Antibody Substitutions Against a Bacterial Methyltransferase

The target was a methyltransferase from a Deltaproteobacteria bacterium, possibly a single domain of the full protein. The site lay mostly on loops, especially the stretch near the C-terminus, with neighbouring helices contributing as well.

Target sequence: MTNQKENTSRNDRIYAVIREIPPGCVLTYGQVAMLAETPRGHRLVAAALRGSGSLLRLPWQRVVAKHSRKKGRIATKGDDATEQRALLVREGVSVDPAGLISLEAHGWLPID

Starting antibody Fv, heavy and light variable domains: VH: EVQLQQSGAELVKPGASVKLSCTASGFNIKLYAIHWVKQRPEKGLEWIGRITAFNGDTKYDPKFQDKATITADTSSNTAYLQLSSLTSEDTAVYYCAGKVAGGLAYWGQGTTLTVSS VL: DIQMTQSPASLSASVGETVTITCRASGNIDNKLAWYQQKQGKSPQLLVYNANRLADGVPSRFSGSGSGTQYSLKINSLQPEDFGSYYCQHFSSGSWTFGGGTKLEIK

This is the structural model for those sequences.
């Protein structure tokens, strides 16, 4: 009961942040966690998206892993990675052959 | 509807300080980087700096480092620009703007600051 | 520090003409550049971001191009509402720098 209620509330905060990411922008899993008041919870963001991201019609494609200070990375696998790339490219996000994305060009918020 | 509403015109004397405000409506300032831009009469645009409102992190153009202080208050959905030790060179219109992707997509209407003896 | 040189400083053109405004950087900026329009007495408005992406609601007669150190804004079939000032802006490492501006006057 308590764990289930807290998980649902946390996931709702995560979803609310993700819904606000503009087209052509990305956030990292860590940034979403921080804005959703779930510090150090980047894996919880990934889990919340795996469970309900597509079904809830969230812009899940706009959430990427941190690769370096200036680069994000598509960290989804298989068919999901192919779909994420296609959706991001449609929105005008440049994705290189290795799945890297410039956070300076496409990041909604600065990375520090 | 997304809107940035700036405070009214200011007339101040040299040597004083002033604090300009920029209040967001239709979006949560916590989710944005807010930038400040200066435009002197018949001059171009100059970037002053920006703040990430959720954690207060700032970055300034070096020529404004000792002139400007940018703050934000997420509870009032407002960003601020404080200018110190005012001179006639500070007479300008000051804009706040919200960043989206690689550009400043949302702009306030501007605040005119006049520094006069 | 990257210096931005915008040209021309002013230009005059007729409705229906095509005009090009250029912004040159002192070093490679890797498409980290935006274009803005400012009509007299109004706030700037974003036209183009990341060198070649049109902002929402901007007419398709506007286009951005370029790479490396040289970038251009093109306005096809100039309309009366296009007069005003235009600015490029570079960004890198959290710092943002505007070009000097171009005043576009319609004959």
């Amino acid at each position: 009961m308590t764990n289930q209620k807290e998980n649902t509330s946390r996931n709702d905060r995560i979803y609310a942040v993700i819904r606000e990411i503009p087209p052509g922008c990305v956030l990292t899993y860590g940034q979403v966690a921080m804005l959703a008041e779930t510090p150090r919870g980047h894996r919880l963001v990934a889990a919340a998206l795996r469970g309900s991201g597509s079904l809830l019609r969230l812009p899940w494609q706009r959430v990427v892993a941190k690769h370096s200070r200036k680069k994000g990375r598509i960290a989804t696998k298989g068919d999901d990675a192919t779909e994420q790339r296609a959706l991001l490219v449609r929105e005008g996000v440049s994705v290189d052959p290795a799945g890297l994305i410039s956070l300076e060009a496409h990041g909604w918020l600065p990375i520090d | 509807e997304v809107q940035l509403q700036q405070s009214g015109a200011e007339l101040v004397k040299p040597g004083a300080s002033v604090k300009l405000s920029c209040t967001a409506s239709g979006f949560n300032i916590k989710l944005y980087a807010i930038h400040w831009v200066k435009q002197r009469p018949e001059k171009g645009l100059e970037w002053i700096g920006r703040i990430t409102a959720f954690n207060g992190d700032t970055k300034y153009d070096p020529k404004f480092q000792d002139k400007a202080t940018i703050t934000a208050d997420t509870s009032s959905n407002t960003a601020y620009l404080q200018l110190s030790s005012l001179t006639s060179e500070d007479t300008a219109v000051y804009y706040c703007a919200g960043k989206v992707a690689g550009g400043l997509a949302y702009w306030g209407q501007g605040t005119t600051l006049t520094v006069s003896s | 520090d990257i210096q931005m040189t915008q040209s021309p400083a002013s230009l005059s053109a007729s409705v229906g003409e095509t005009v090009t405004i250029t912004c040159r950087a002192s070093g490679n900026i890797d498409n980290k550049l935006a274009w803005y329009q400012q009509k007299q007495g109004k706030s700037p408005q974003l036209l183009v971001y990341n060198a070649n992406r049109l902002a929402d609601g901007v007419p398709s007669r506007f286009s951005g191009s370029g790479s490396g150190t040289q970038y251009s804004l093109k306005i096809n079939s100039l309309q009366p509402e296009d007069f005003g000032s235009y600015y490029c802006q570079h960004f890198s490492s959290g710092s943002w720098t505007f070009g000097g501006g171009t005043k576009l006057e319609i004959k």

All structures and changes in binding were computed, and none was measured. Numbering ran sequentially along each chain rather than following an antibody scheme. Binder residues are labelled heavy or light, and the others belong to the target. Each variant was made from, and compared with, the best design so far, called the reference, which at first was the starting Fv.

Heavy K30N gave a binder predicted to be far looser than the reference. In CDR-H1, heavy Lys30 had formed a hydrogen bond to the backbone of Leu35 and a salt bridge with Glu37. Asparagine is shorter and uncharged, so it may have been unable to replace either. The variant could not be placed on the target with confidence, leaving its contacts unknown.

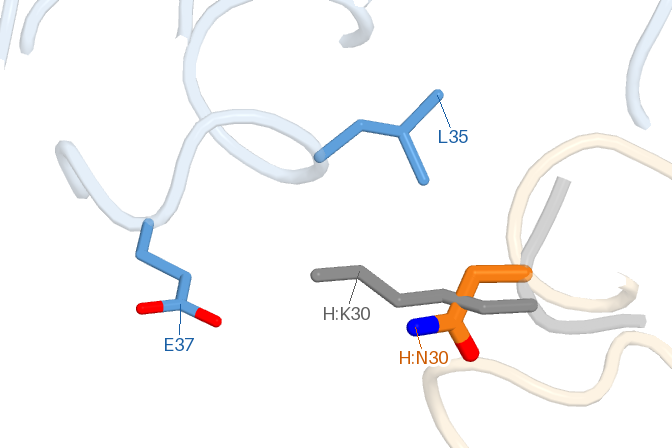
Heavy K30N near target Leu35 and Glu37, with the old side chain gray, the new one orange and target residues blue. The close-ups each come from a single predicted structure, whose polar contacts are dashed; only those that persist from model to model count as bonds in the text.

The computed verdict on heavy V100F was greatly reduced binding. Heavy Val100, in CDR-H3, had rested against Pro22, a pairing of compact nonpolar groups. No reliable complex emerged with phenylalanine, whose ring was perhaps too large for the space.

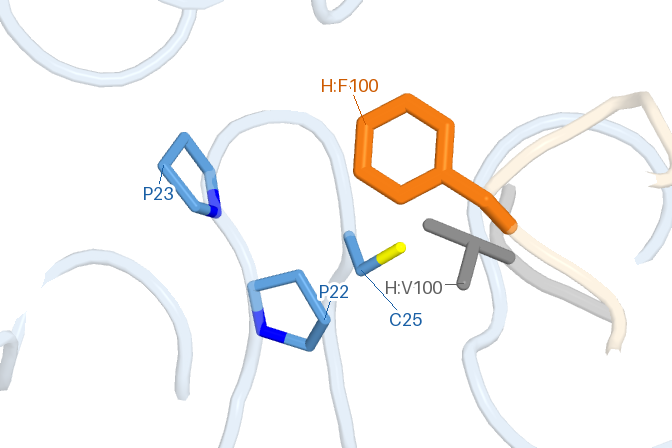
Heavy V100F near target Pro22, Pro23 and Cys25.

After heavy Y32E, the predicted affinity for the target was much lower. Heavy Tyr32 of CDR-H1 had packed against Trp108, and the variant had no trustworthy binding mode. Glutamate removed an aromatic ring and introduced a charge, which was plausibly a poor exchange beside a tryptophan.

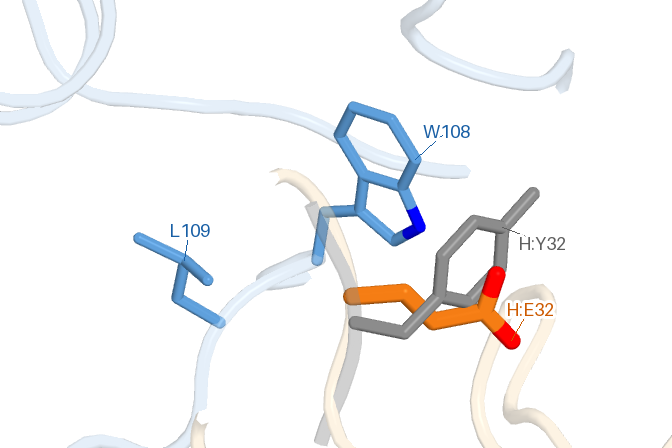
Heavy Y32E near target Trp108 and Leu109.

With heavy Y32F, the binder was also expected to be far looser, and its placement was again uncertain. Phenylalanine retained the ring, so aromatic character alone was evidently insufficient. Both substitutions removed the tyrosine hydroxyl, which may have mattered, although the packing on Trp108 did not reveal a role for it.

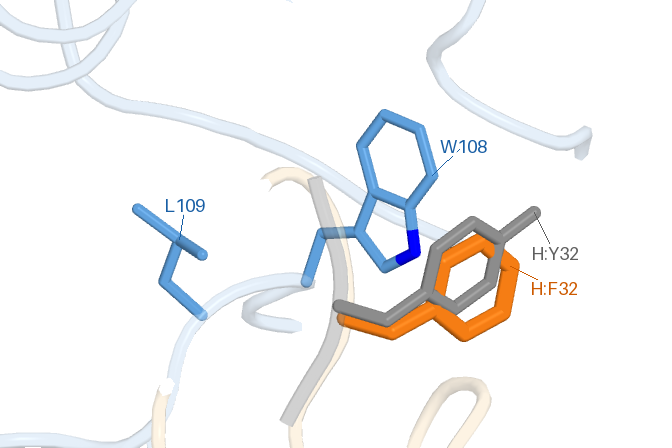
Heavy Y32F near target Trp108 and Leu109.

For heavy T52N, the predicted verdict was a large loss of binding. Heavy Thr52, in CDR-H2, had only grazed Leu109 and Pro110, so its contacts did not explain why no convincing complex formed in the model. The branched threonine may have helped to shape its own loop.

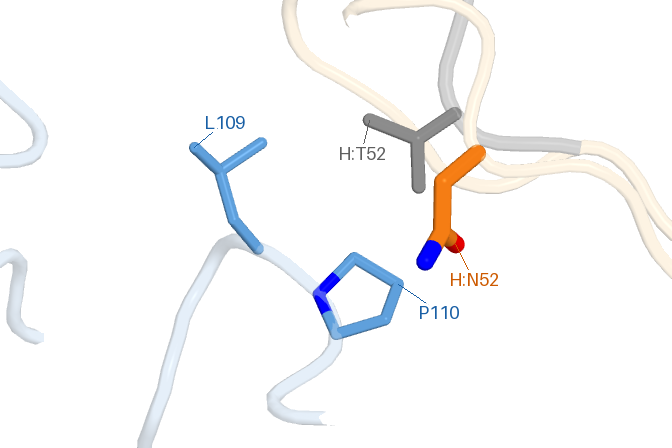
Heavy T52N near target Leu109 and Pro110.

Following heavy L31Q, the modelled affinity fell sharply. Heavy Leu31 of CDR-H1 had nestled against Glu20, Leu35 and Trp108, while the glutamine variant found no dependable orientation. A polar amide probably suited this largely hydrophobic patch less well than a hydrocarbon side chain did.

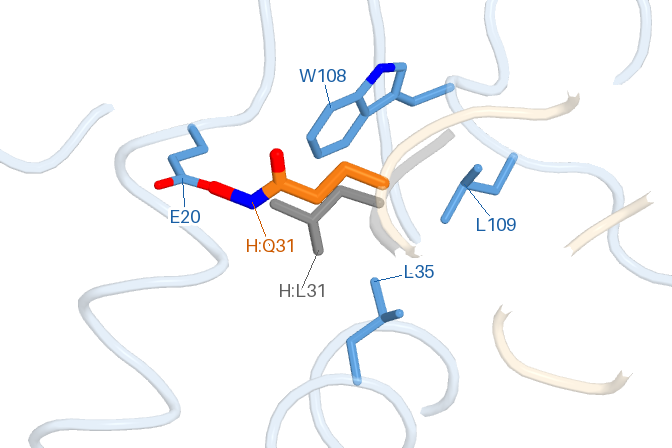
Heavy L31Q near target Glu20, Leu35, Trp108 and Leu109.

Heavy F54N left the binder far looser than the reference in the prediction. From CDR-H2, heavy Phe54 had covered Met34 and Leu35, both nonpolar helix residues. The small, polar asparagine presumably could not bury that surface, though the complex was too uncertain to show this. None of the substitutions so far was retained.

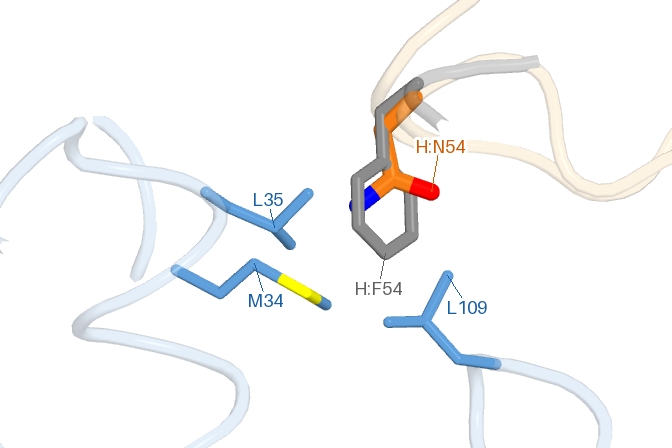
Heavy F54N near target Met34, Leu35 and Leu109.

The computed verdict on light K32H was improved binding. Light Lys32, in CDR-L1, had packed against Glu104 and formed a salt bridge with it. Histidine gave up the salt bridge but stayed against Glu104, added packing on Ala105 and made a hydrogen bond to Ser102. A compact ring with polar nitrogens apparently fitted here better than a flexible charged chain. This variant became the reference.

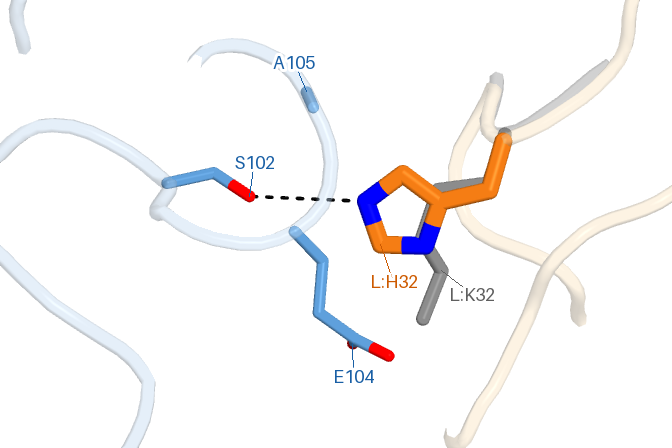
Light K32H near target Ser102, Glu104 and Ala105.

After light N50S, the expected affinity was much lower. Light Asn50 of CDR-L2 had lain against Ala105 and hydrogen-bonded to its backbone. Serine can also form hydrogen bonds, but it may have been too short to make this one. The variant yielded no credible complex and was dropped.

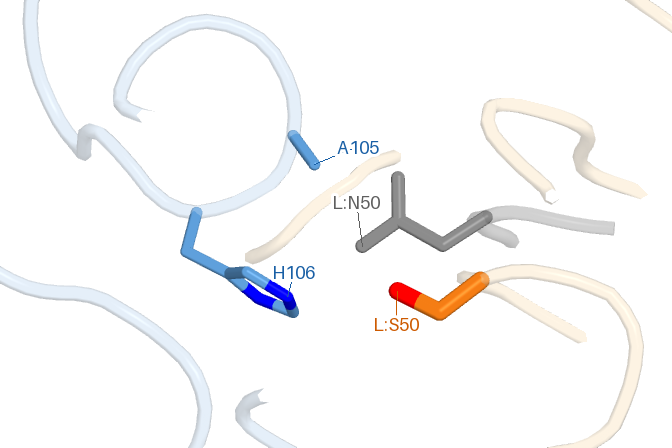
Light N50S near target Ala105 and His106.

Heavy V100P produced a binder modelled as far looser than the reference. Proline packed on Pro22 as valine had, while heavy Ala33 gained contact with Pro110 and heavy Ala101 with Cys25, so the contacts did not account for the loss. Proline restricts the backbone and lacks an amide hydrogen, which may have strained CDR-H3. Taken with the phenylalanine result, this suggested a need for both modest size and an unstrained backbone, and valine stayed.

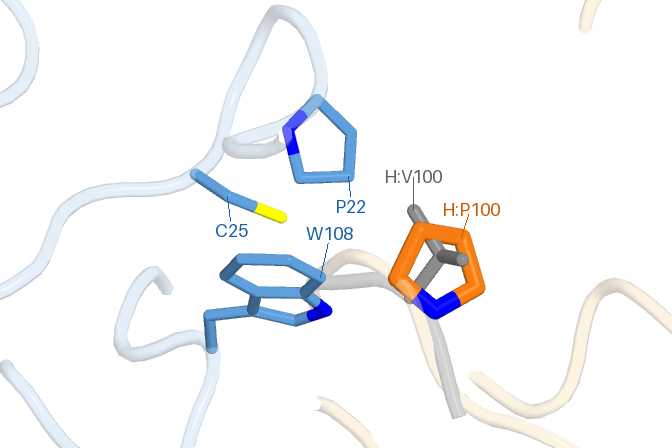
Heavy V100P near target Pro22, Cys25 and Trp108.

On heavy A33L, the predicted verdict was severely reduced binding. In the reference, heavy Ala33 of CDR-H1 had just brushed Leu109 and Pro110. Leucine gave no well-defined complex and was not kept. The light contact had perhaps concealed a narrow space that could take a methyl group and little more.

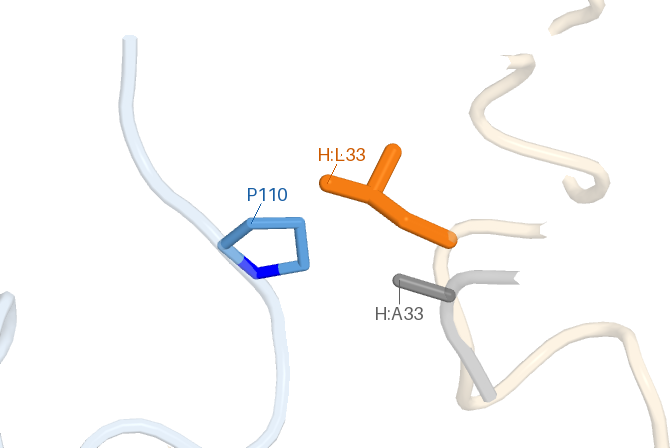
Heavy A33L near target Pro110.

After heavy L31F, the predicted affinity for the target was higher. Phenylalanine kept the packing that leucine had made on Glu20, Leu35 and Trp108 and extended it to Val17. Elsewhere, light His32 gained a hydrogen bond to Glu104 and light Ser93 gained one to Lys70, while heavy Lys30 lost its salt bridge with Glu37. Set beside the glutamine result, this suggested that the patch rewarded a larger hydrophobic surface, although the distant changes may have contributed. The substitution joined light K32H in the new reference.

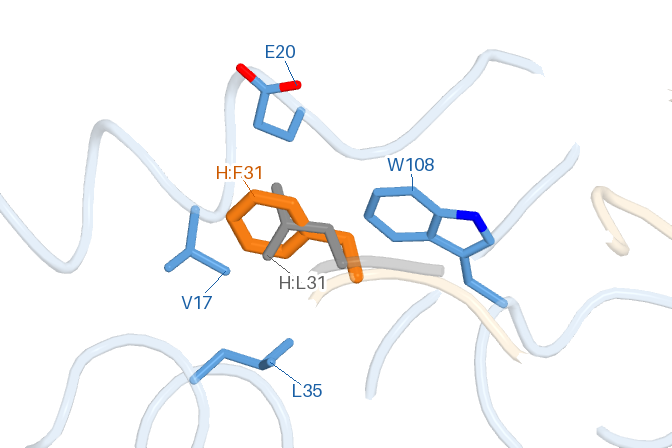
Heavy L31F near target Val17, Glu20, Leu35 and Trp108.

With light N50D, the binder was computed to be far looser. Aspartate lost the hydrogen bond to the Ala105 backbone and made only glancing contact with Gly92, Ala105 and His106. New packing of light Phe91 on Ala105 did not compensate. Aspartate resembles asparagine in shape but normally cannot donate a hydrogen bond, so the amide had probably served as a donor. The reference stood.

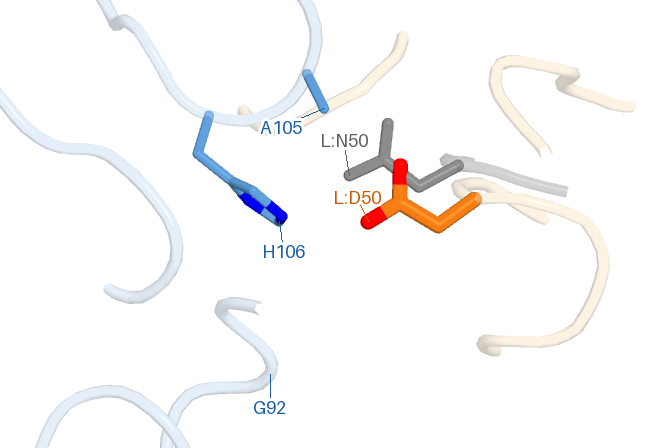
Light N50D near target Gly92, Ala105 and His106.

The modelled verdict on heavy K99N was reduced binding. Heavy Lys99, in CDR-H3, had hydrogen-bonded to the backbone of Gly107, whereas asparagine merely skimmed Trp108. Heavy Lys30 recovered its salt bridge with Glu37 and heavy Ala33 packed on Pro110, but these gains were not enough. The length of lysine seemed necessary to reach the target backbone, and it was retained.

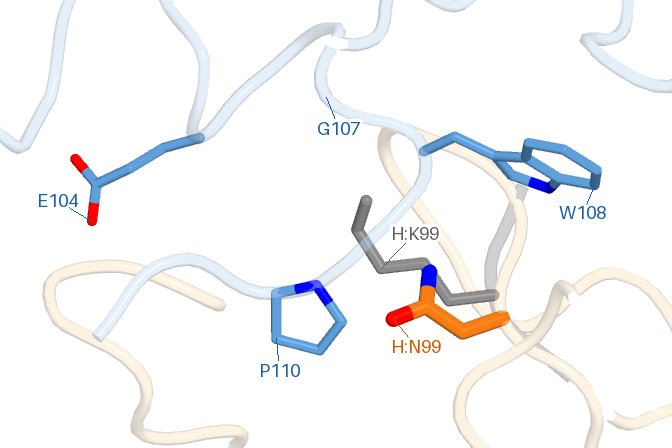
Heavy K99N near target Glu104, Gly107, Trp108 and Pro110.

Following light N50H, the expected affinity was lower. Histidine preserved both the backbone hydrogen bond and the packing at Ala105, and it also reached His106. Heavy Ala101 gained contact with Gly24, but light Ser93 lost its hydrogen bond to Lys70. The larger ring may have shifted the light chain at a cost elsewhere, and the substitution was set aside.

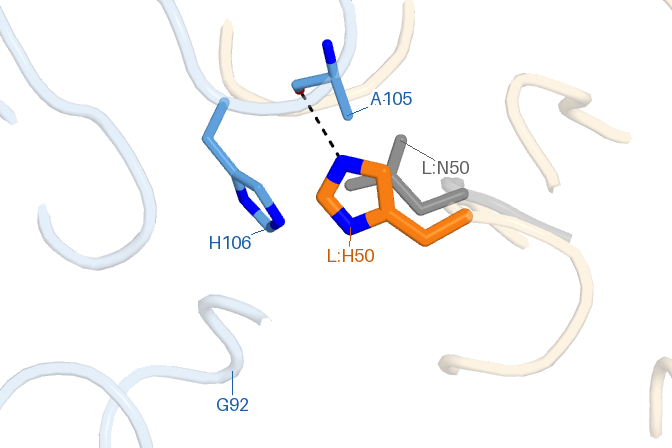
Light N50H near target Gly92, Ala105 and His106.

Light N50Y gave a binder predicted to be looser than the reference. Tyrosine packed on target Ser94 and Ala105 without the backbone hydrogen bond. Light Arg53 gained a hydrogen bond to that serine and light Phe91 packed on Ala105, while light His32 lost its bond to Glu104. Both rings tried here cost less than serine or aspartate, perhaps because they still packed on Ala105. Asparagine remained, apparently combining packing and hydrogen bonding without excess bulk.

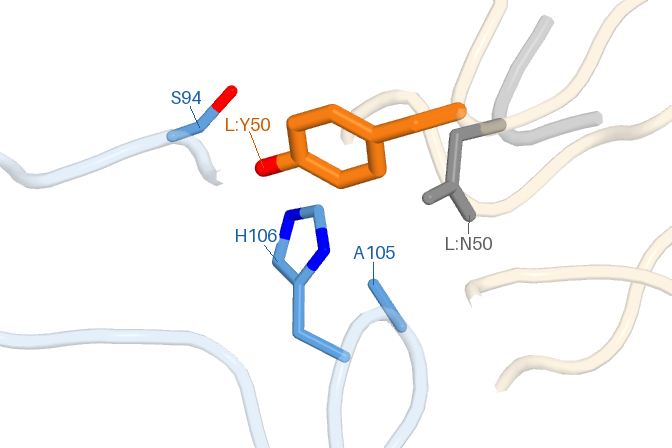
Light N50Y near target Ser94, Ala105 and His106.

For heavy D57N, the computed verdict was improved binding. Heavy Asp57, in CDR-H2, had sat close to Asp112, bringing negative charges together. Asparagine packed against Asp112 and formed a hydrogen bond with it. The amide probably turned a repulsion into an attraction with almost no change in size, and this variant became the reference.

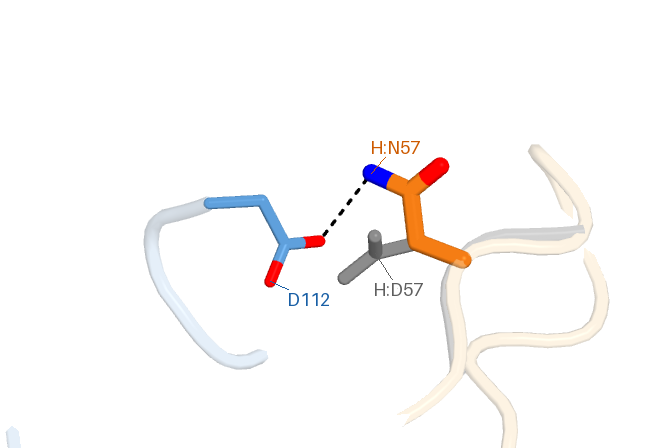
Heavy D57N near target Asp112.

After light S93T, the predicted affinity for the target was lower. Light Ser93 of CDR-L3 had hydrogen-bonded to Lys70 and, through its backbone, to Glu104. Threonine lost both bonds and was left at the fringe of those residues. It still carried a hydroxyl, so the added methyl group had presumably disturbed the local geometry. Serine was kept.

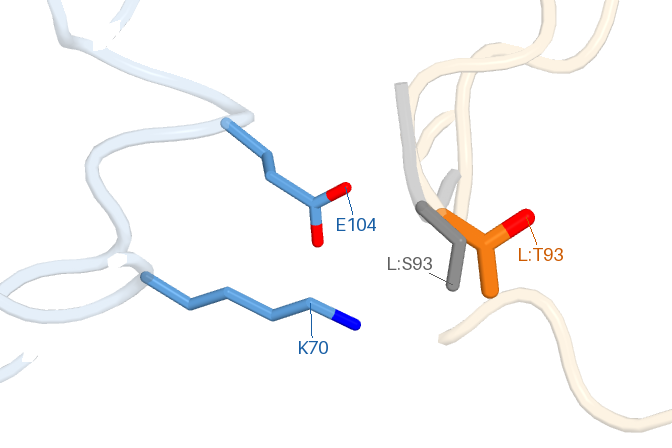
Light S93T near target Lys70 and Glu104.

The best design overall therefore carried light K32H + heavy L31F + heavy D57N. It was predicted to bind far better than the starting Fv, and its interface was modelled with confidence.

Final sequence: VH: EVQLQQSGAELVKPGASVKLSCTASGFNIKFYAIHWVKQRPEKGLEWIGRITAFNGNTKYDPKFQDKATITADTSSNTAYLQLSSLTSEDTAVYYCAGKVAGGLAYWGQGTTLTVSS VL: DIQMTQSPASLSASVGETVTITCRASGNIDNHLAWYQQKQGKSPQLLVYNANRLADGVPSRFSGSGSGTQYSLKINSLQPEDFGSYYCQHFSSGSWTFGGGTKLEIK

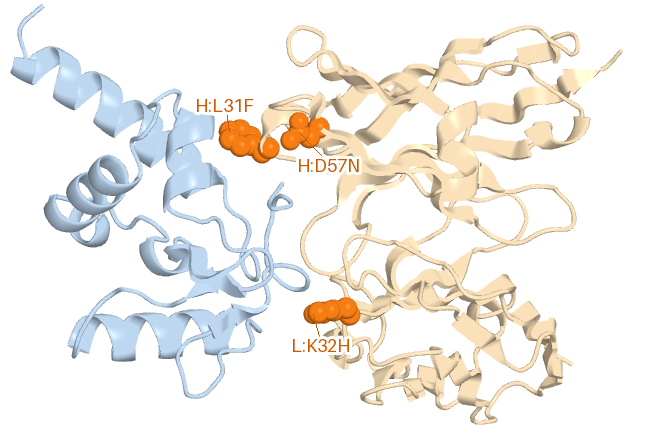
The whole final complex, with the target pale blue, the binder pale orange and the side chains that differ from the start as orange spheres.

Taken together, the predictions favored a hydrophobic core supplied by the heavy chain. It comprised phenylalanine at heavy 31 against Val17, Glu20, Leu35 and Trp108, tyrosine at heavy 32 against Trp108, phenylalanine at heavy 54 over Met34 and Leu35, and a compact valine at heavy 100 against Pro22. Around this core they favored hydrogen bonds to the target backbone, from long lysines at heavy 30 and 99 to Leu35 and Gly107, and from asparagine at light 50 to Ala105. Polar target side chains were best matched by histidine at light 32 for Ser102 and Glu104, a small serine at light 93 for Lys70, and a neutral amide at heavy 57 for Asp112.

The predictions argued against polar replacements in the core, shortening either lysine, and negative charge at heavy 57 or light 50. They also disfavored extra bulk at heavy 33, heavy 100, light 50 and light 93, proline at heavy 100, and even modest departures from heavy Tyr32 and heavy Thr52. Salt bridges with Glu37 and Glu104 appeared dispensable when packing and hydrogen bonding improved.